# One Edit at a Time: A Minibinder on a DUF5655-Domain Protein

## The target and its site

Our target is a DUF5655 domain-containing protein from an unclassified euryarchaeon, possibly just one domain of it. The binder is a 79-residue minibinder that meets it with three helices. Here are the two chains.

Target sequence: MTAWKRAGREPRQLINEWLASLQRVAAERGDHVVMRVNRNWIAFRSENQRRAFAEIRPTRYRVEVFILPERRSLSDPAGIARPSPRTQGWNWFRTKFHVVGNGHGKAALSLIRQSYTSPSVRTSRSRMRTKGRQSRLETAVSRDGGIVDEDDK

Starting binder sequence: GILDTLSPESAAVVRRFLELFHIRSAAKDRVQAGIEPDESEEVANAAFQEYFDIINQYDGPTKAELIKDFEIAVDEEAQ

Folding the sequences together gives this model.
Amino acid sequence: MTAWKRAGREPRQLINEWLASLQRVAAERGDHVVMRVNRNWIAFRSENQRRAFAEIRPTRYRVEVFILPERRSLSDPAGIARPSPRTQGWNWFRTKFHVVGNGHGKAALSLIRQSYTSPSVRTSRSRMRTKGRQSRLETAVSRDGGIVDEDDK
Amino acid sequence: GILDTLSPESAAVVRRFLELFHIRSAAKDRVQAGIEPDESEEVANAAFQEYFDIINQYDGPTKAELIKDFEIAVDEEAQ
């Protein structure tokens, strides 16, 4: 069972709405954002940056999200962001938050967008990645609302 | 440190979590540096999947204690 399959209807709707908005922002920047799903989390990944900028752990009723920037560097007027525990952010995702219901879905999107648009805390050297190597990789996630599920097998 | 206060069984689990933590952290550093980023992300993801496979074998109270001990161990290494 994948993280998507464990998600309730409202969490799935929020994640789809976030993804659609991020894909529009990415298109304006000449980038493509994909969703990758595995057993334990969902990742939003930038193809140009070649890394995940958000990791998402949904349950039936709530969505927990981990993003790259330190909390102090974020604009968070709703006040939902918290520092990631080191055992959960693993020195990479410095901020976490959770959403229950619709009350903070837009605030959450704003935080995820800030993760997408800000440079990495550790480096802005991502432009050194190998060029022309995009031979199709595994942007296997369907962008048209479909989600590639990772089976138990 | 914290590992010296744990049963042999719990200490072995926390040591494995520390190993996986370092594997994922180093792989994420390689991703950020653009060094084999697709392969390095796979390494990082595999380490995190193993962590979940282990920790989800424990019941709620034991799981919570192991996670807390792991957090303490990570904090000790940061010093």
């Amino acid at each position: 069972m994948t993280a998507w399959k464990r998600a309730g209807r409202e969490p799935r709707q929020l994640i789809n709405e976030w993804l659609a908005s991020l894909q529009r922002v990415a298109a304006e920047r000449g980038d493509h954002v994909v969703m990758r799903v595995n057993r334990n989390w969902i990742a939003f990944r930038s193809e140009n940056q070649r890394r995940a900028f958000a990791e998402i752990r949904p349950t039936r009723y709530r969505v927990e999200v981990f993003i790259l920037p330190e909390r102090r560097s974020l604009s968070d007027p709703a006040g939902i962001a918290r520092p990631s525990p080191r055992t959960q952010g693993w020195n990479w995702f410095r901020t976490k938050f959770h959403v229950v219901g619709n009350g903070h879905g837009k605030a959450a999107l704003s935080l995820i967008r800030q993760s997408y648009t800000s440079p990495s805390v550790r480096t802005s050297r991502s432009r050194m990645r190998t060029k022309g190597r995009q031979s199709r990789l595994e942007t296997a996630v369907s962008r048209d609302g479909g989600i590639v599920d990772e089976d138990d097998k | 440190g914290i590992l010296d206060t744990l049963s042999p069984e719990s200490a072995a689990v926390v040591r494995r979590f520390l190993e996986l933590f370092h594997i994922r952290s180093a792989a994420k550093d390689r991703v950020q540096a653009g060094i084999e980023p697709d392969e390095s992300e796979e390494v990082a993801n595999a380490a995190f999947q193993e962590y979940f496979d282990i920790i989800n074998q424990y019941d709620g109270p034991t799981k919570a204690e192991l996670i807390k001990d792991f957090e303490i161990a990570v904090d000790e290494e940061a010093q």

The target's site has two characters. One is basic: Arg36, Arg39, Arg45, Arg50, Arg51, Arg57, Arg86 and Arg122 crowd around it, with Glu55 as a lone acid among them. The other is aromatic: Trp41, Trp90, Trp92 and Phe93.

The starting binder answers both. On helix 2, its Asp38, Glu41 and Asp53 form salt bridges with target arginines, while Phe48 and Phe52 lie against Trp41. On helix 1, Leu20, Phe21 and Arg24 gather at Trp90, and Arg24 also pairs with Glu55. Helix 3 brings Phe70, Glu71, Val74 and Asp75 to Thr87, Trp90 and Arg86.

Everything here is computed, structures and outcomes alike: each verdict on binding is a forecast drawn from a modelled interface, not a measurement. Each variant is compared with the incumbent, the best design so far, and replaces it only if it is predicted to be better.

## p.Leu20Tyr

We begin on helix 1, where the binder's Leu20 rests against the target's Trp90. The edit swaps a compact, greasy side chain for a larger aromatic one with a hydroxyl.

The variant is a far poorer predicted binder, so the incumbent keeps Leu20. The model does not settle on a placement for Tyr20, so there are no new contacts to read. The added bulk and polarity may simply not suit this spot beside Trp90.

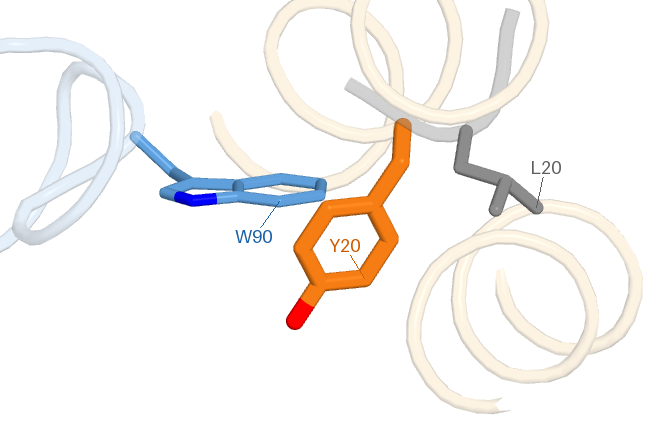
p.Leu20Tyr with the target's Trp90: old side chain gray, new one orange, target residue blue. The close-ups each come from a single predicted structure, whose polar contacts are dashed; a bond that most other predictions lack is treated as absent in the text.

## p.Glu71His

Now helix 3. The binder's Glu71 hydrogen-bonds to the target's Thr87 and lies against it. Histidine is shorter and has largely lost the negative charge.

Predicted affinity is far lower, and Glu71 stays. His71 finds no lasting partner on the target, and the binder shifts. Lys28 gains a salt bridge with Glu55, but Leu20 leaves Trp90 and Glu41 loses its salt bridge with Arg45. Those losses probably outweigh the gain.

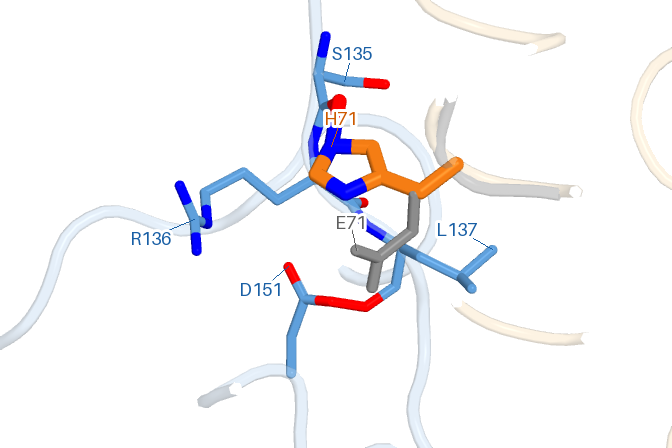
p.Glu71His, drawn with the target's Ser135, Arg136, Leu137 and Asp151.

## p.Phe70Thr

One residue back, the binder's Phe70 packs against the target's Thr87 and Trp90. Threonine is much smaller and partly polar.

In silico, this variant underperforms by a wide margin, so Phe70 remains. Thr70 only grazes Thr87, its contact with Trp90 is gone, and the binder adopts a different pose. The likely reason is the loss of a large aromatic surface next to a tryptophan.

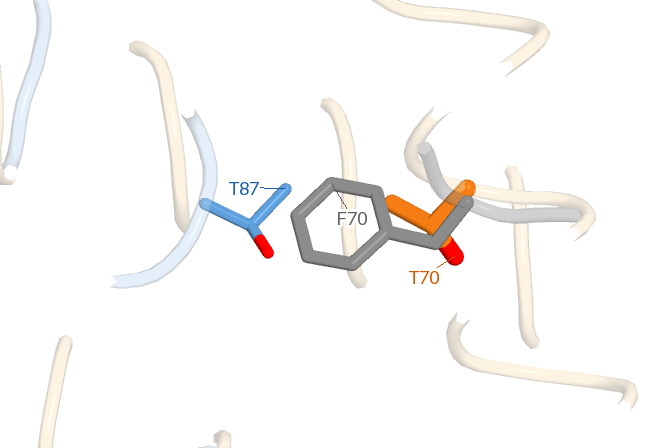
p.Phe70Thr beside the target's Thr87.

## p.Glu71Lys

Back to position 71, where Glu71 still holds Thr87 by a hydrogen bond and by packing. This edit reverses the charge and lengthens the side chain.

The variant comes out ahead in the prediction, and Lys71 is carried forward. It lies against the target's Pro85 and Thr87. In the shifted pose Phe21 gains Asn91, while Pro37 lets go of Arg50. Charge offers no obvious explanation, with Arg86 close by. Perhaps the long carbon chain of lysine packs well here, and the old hydrogen bond is evidently dispensable in the model.

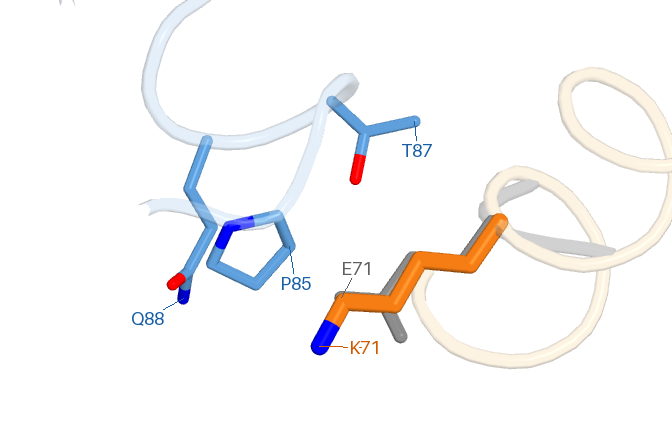
p.Glu71Lys with the target's Pro85, Thr87 and Gln88.

## p.Asp29Arg

On helix 1, the binder's Asp29 makes only glancing contact with the target's Trp92. The edit turns an acid into a long base.

Predicted affinity drops a long way, and Asp29 stays. Arg29 has no placement the model trusts, so the contacts cannot tell us why. Charge suggests an answer: another positive group facing an arginine-rich target may be repelled.

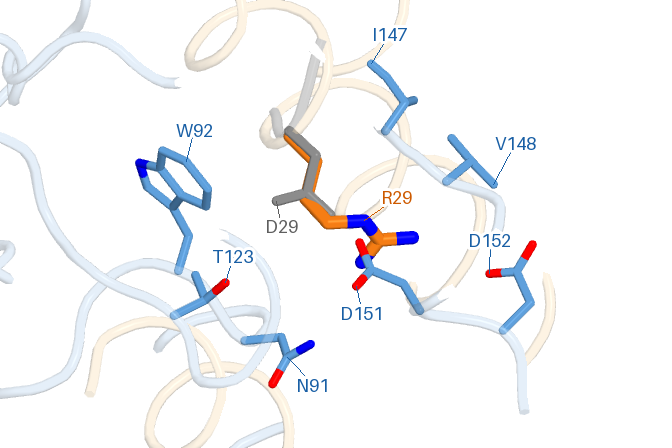
p.Asp29Arg and the target residues around it: Asn91, Trp92, Thr123, Ile147, Val148, Asp151 and Asp152.

## p.Lys71Leu

Position 71 again, now starting from the incumbent's Lys71, which lies along Pro85 and Thr87. Leucine is shorter, uncharged and wholly greasy.

This variant is a much poorer predicted binder, and Lys71 holds its place. Leu71 touches Thr87 and Thr139 but not Pro85. Asp75 picks up a salt bridge with Arg136, yet Ser25 loses its hydrogen bond to Asn91, Phe70 leaves Trp90 and Val74 leaves Arg86. The disruption among these neighbors is the likeliest cause.

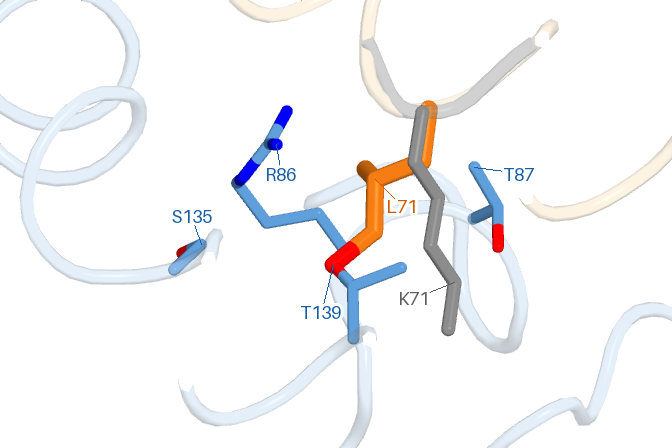
p.Lys71Leu, shown with the target's Arg86, Thr87, Ser135 and Thr139.

## p.Lys28Phe

The binder's Lys28, on helix 1, makes a salt bridge with the target's Glu55 and packs against Trp92. Phenylalanine gives up the charge for a flat aromatic ring.

The variant outperforms the incumbent in silico, so Phe28 joins Lys71 in the design. The new ring lies against Trp92 and Phe93. Pro37 returns to Arg50, and the Glu41 side chain hydrogen-bonds to the backbone of Ala52, though Leu20 drops its contact with Trp90. An aromatic side chain plausibly suits this aromatic patch, and Arg24 is still there to pair with Glu55.

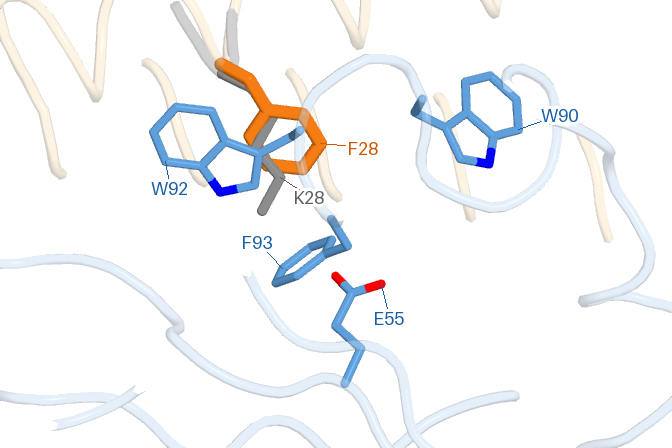
p.Lys28Phe among the target's Glu55, Trp90, Trp92 and Phe93.

## p.Val31Thr

Near the end of helix 1, the binder's Val31 brushes the target's Arg50 and Arg51. Threonine is close to it in size but more polar.

The prediction puts this variant behind, and Val31 is kept. Thr31 brushes Arg122 instead, and Glu41 loses its hydrogen bond to the Ala52 backbone. With such slight contacts at position 31 itself, the explanation is thin; the added polarity may be unwelcome.

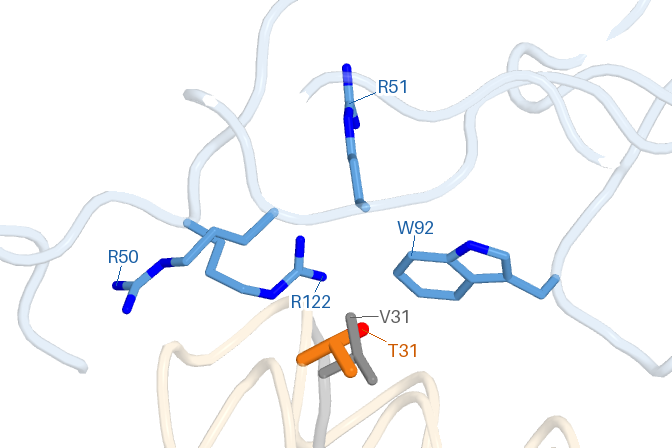
p.Val31Thr with the target's Arg50, Arg51, Trp92 and Arg122.

## p.Phe28Tyr

We return to position 28, where Phe28 now packs against Trp92 and Phe93. Tyrosine keeps the ring and adds a hydroxyl.

Predicted affinity is essentially unchanged, and the incumbent retains Phe28. Tyr28 meets the same two target residues, despite a shift in pose. The aromatic ring seems to be what matters, with the hydroxyl neither helping nor hurting noticeably.

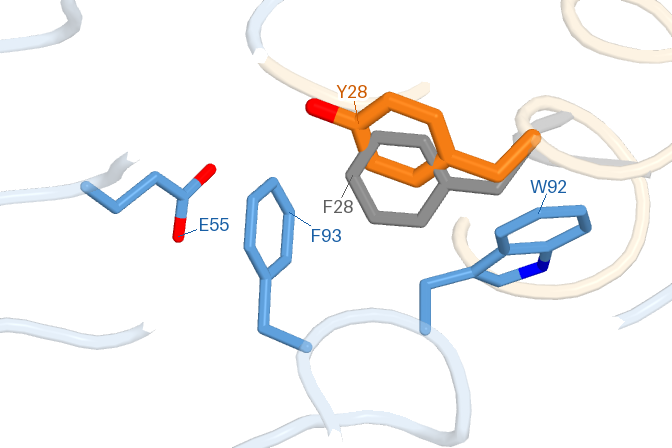
p.Phe28Tyr near the target's Glu55, Trp92 and Phe93.

## p.Glu39Asn

The binder's Glu39, early in helix 2, has no steady contact with the target. Asparagine is shorter and neutral.

Even so, the variant falls far behind in the prediction, and Glu39 stays. Asn39 touches nothing steadily either. The change shows up next door: Asp38 loses its salt bridges with Arg45 and Arg50, and Pro37 loses Arg50, while Leu20 regains Trp90. Removing a negative charge that faces so basic a surface may be part of the cost.

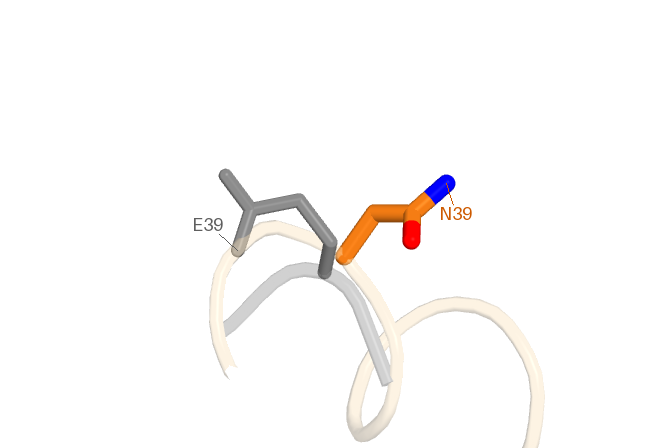
p.Glu39Asn, with no target residue close enough to be drawn.

## p.Arg24Trp

On helix 1, the binder's Arg24 does two jobs: a salt bridge with the target's Glu55 and packing against Trp90. Tryptophan could do only the second.

Predicted affinity is far lower, so Arg24 remains. Trp24 reaches both Trp90 and Trp92, but the salt bridge is gone, as is Glu41's hydrogen bond to the Ala52 backbone. More aromatic contact apparently does not make up for the lost positive charge.

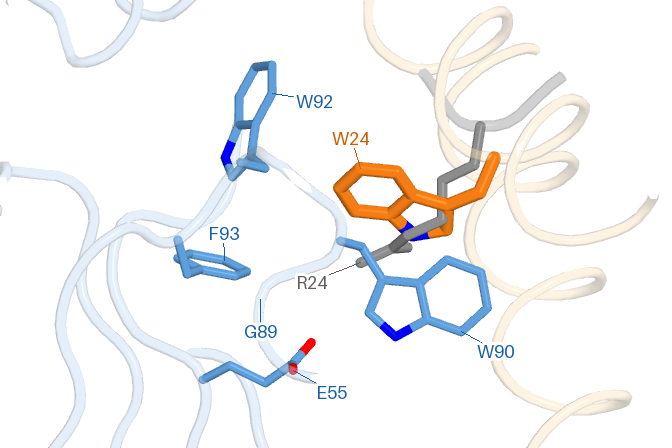
p.Arg24Trp with the target's Glu55, Gly89, Trp90, Trp92 and Phe93.

## p.Phe52Leu

Toward the end of helix 2, the binder's Phe52 packs on the target's Asn40 and Trp41. Leucine is still greasy, but smaller and not aromatic.

The variant is a poorer predicted binder, and Phe52 stays. Leu52 touches the same two residues, so the list of contacts does not account for the drop. A smaller surface against Trp41 is a reasonable guess.

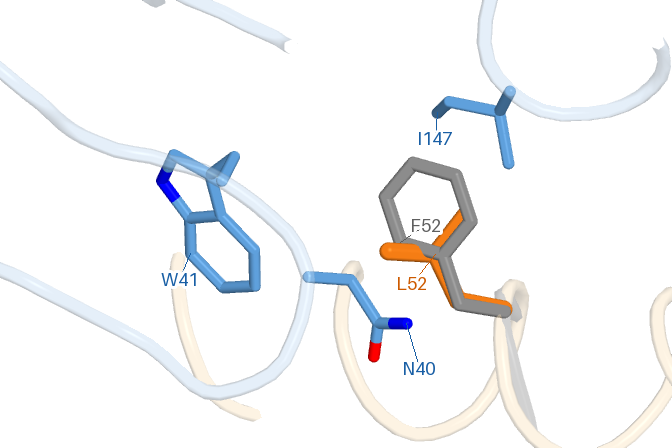
p.Phe52Leu beside the target's Asn40, Trp41 and Ile147.

## p.Phe48Pro

One turn earlier, the binder's Phe48 sits between the target's Trp41 and Trp90. Proline is smaller, and it fits poorly in the middle of a helix.

In the prediction this variant trails badly, and Phe48 is retained. Pro48 keeps Trp41 but loses Trp90. Asp38 also loses its salt bridge with Arg45, and Glu41 its hydrogen bond to the Ala52 backbone. A disturbed helix 2 would fit losses this widespread.

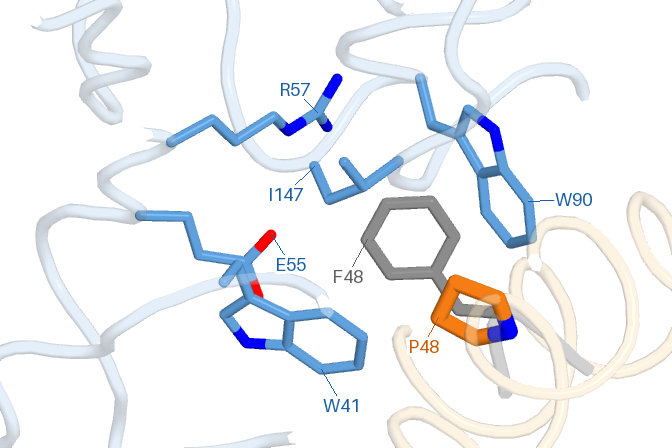
p.Phe48Pro with the target's Trp41, Glu55, Arg57, Trp90 and Ile147.

## p.Gln49Asn

Next along, the binder's Gln49 hydrogen-bonds to the target's Asn40 and packs against Arg39 and Trp41. Asparagine has the same amide on a shorter chain.

It underperforms the incumbent in silico, and Gln49 stays. Asn49 still packs against Arg39 and Trp41, but the hydrogen bond to Asn40 disappears. The shorter side chain probably cannot reach it.

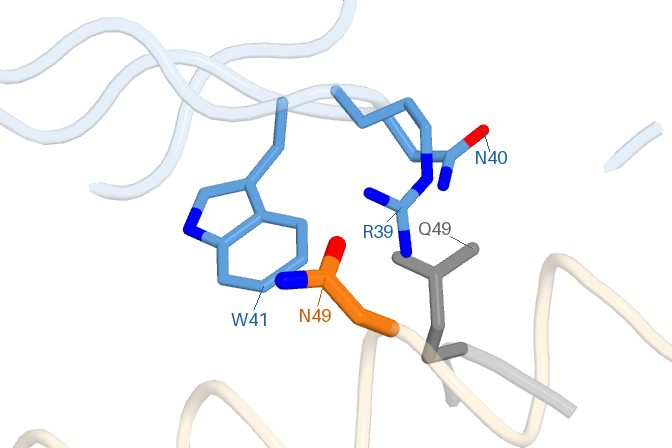
p.Gln49Asn and the target's Arg39, Asn40 and Trp41.

## p.Arg24Asp

Position 24 once more, with Arg24 still paired to Glu55 and packed on Trp90. This time the charge is reversed.

The variant is a far poorer predicted binder, and Arg24 stays again. Asp24 packs on Trp90 and Trp92 and hydrogen-bonds to Trp92. Elsewhere, Gln32 leaves Trp92, Glu41 no longer packs on Arg45, and Glu42 loses its salt bridge with Arg36. An acid near Glu55 likely replaces attraction with repulsion.

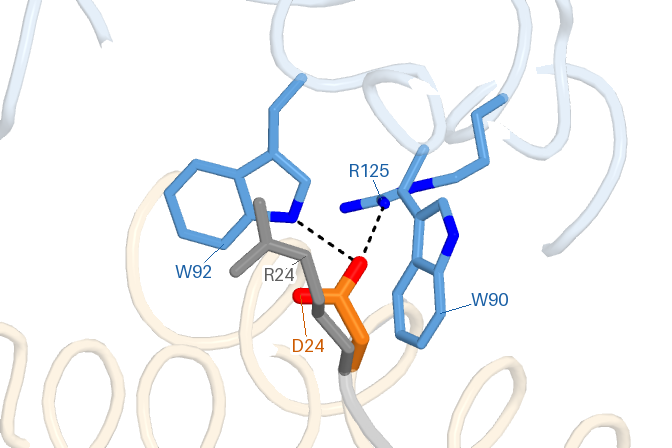
p.Arg24Asp with the target's Trp90, Trp92 and Arg125.

## p.Phe48Leu

Finally, position 48 again, where Phe48 touches Trp41 and Trp90. Leucine is smaller, still greasy, and at home in a helix.

Predicted affinity is higher, and Leu48 enters the design. It meets the same two tryptophans in a slightly different pose, so the contacts alone do not explain the gain. Perhaps the smaller side chain simply fits better between them.

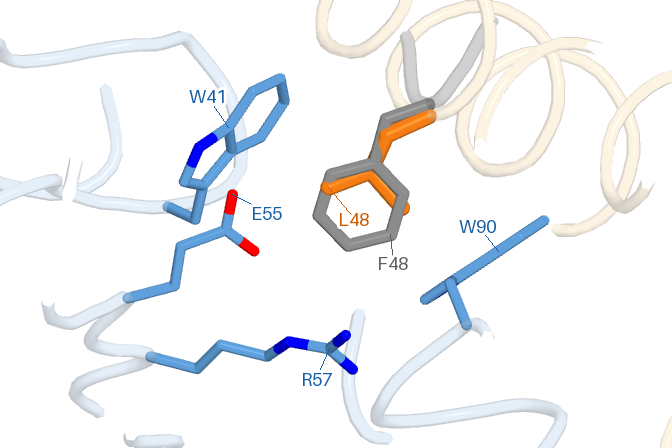
p.Phe48Leu near the target's Trp41, Glu55, Arg57 and Trp90.

## The final design

The best design overall is therefore the starting binder with p.Glu71Lys + p.Lys28Phe + p.Phe48Leu, and it is predicted to bind far better than the start.

Final binder sequence: GILDTLSPESAAVVRRFLELFHIRSAAFDRVQAGIEPDESEEVANAALQEYFDIINQYDGPTKAELIKDFKIAVDEEAQ

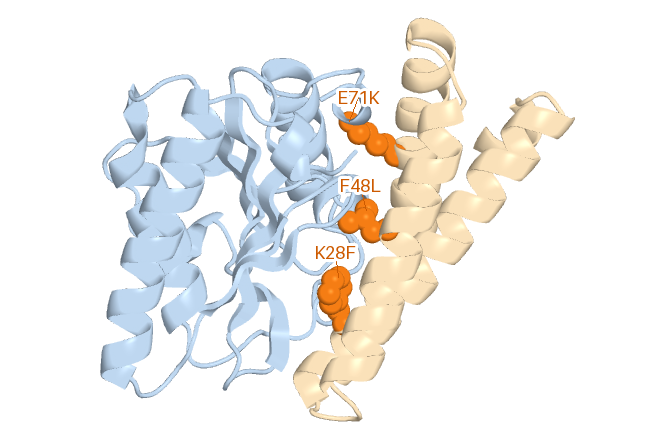
The whole final complex, target pale blue and binder pale orange, with the side chains that differ from the start as orange spheres.

## What this target wants from a binder

The predictions favor a binder that matches both characters of the site. For the arginines, they favor acids along helix 2: in the final model Asp38, Glu41, Glu42 and Asp53 all form salt bridges there, as Asp75 does on helix 3. Those five were never edited, so their value is inferred from contacts. Losing the acid at 29 or 39 is predicted to be costly, even though neither has a firm contact.

For the tryptophans, the predictions favor an aromatic residue at 28, with Phe and Tyr about equal, and Phe at 52 and 70. Position 48 prefers Leu to Phe and should not be Pro. Position 24 needs its positive charge opposite Glu55, and Gln49 needs its full length.

Some lessons are less certain. Lys is the best of four residues modelled at 71, yet it has no listed contact in the final complex. Leu20 and Val31 beat the one alternative tried at each, for reasons the contacts only hint at. What to avoid is clearer: extra positive charge facing the arginines, an acid beside Glu55, a small polar residue where an aromatic one meets Trp90, and proline within helix 2.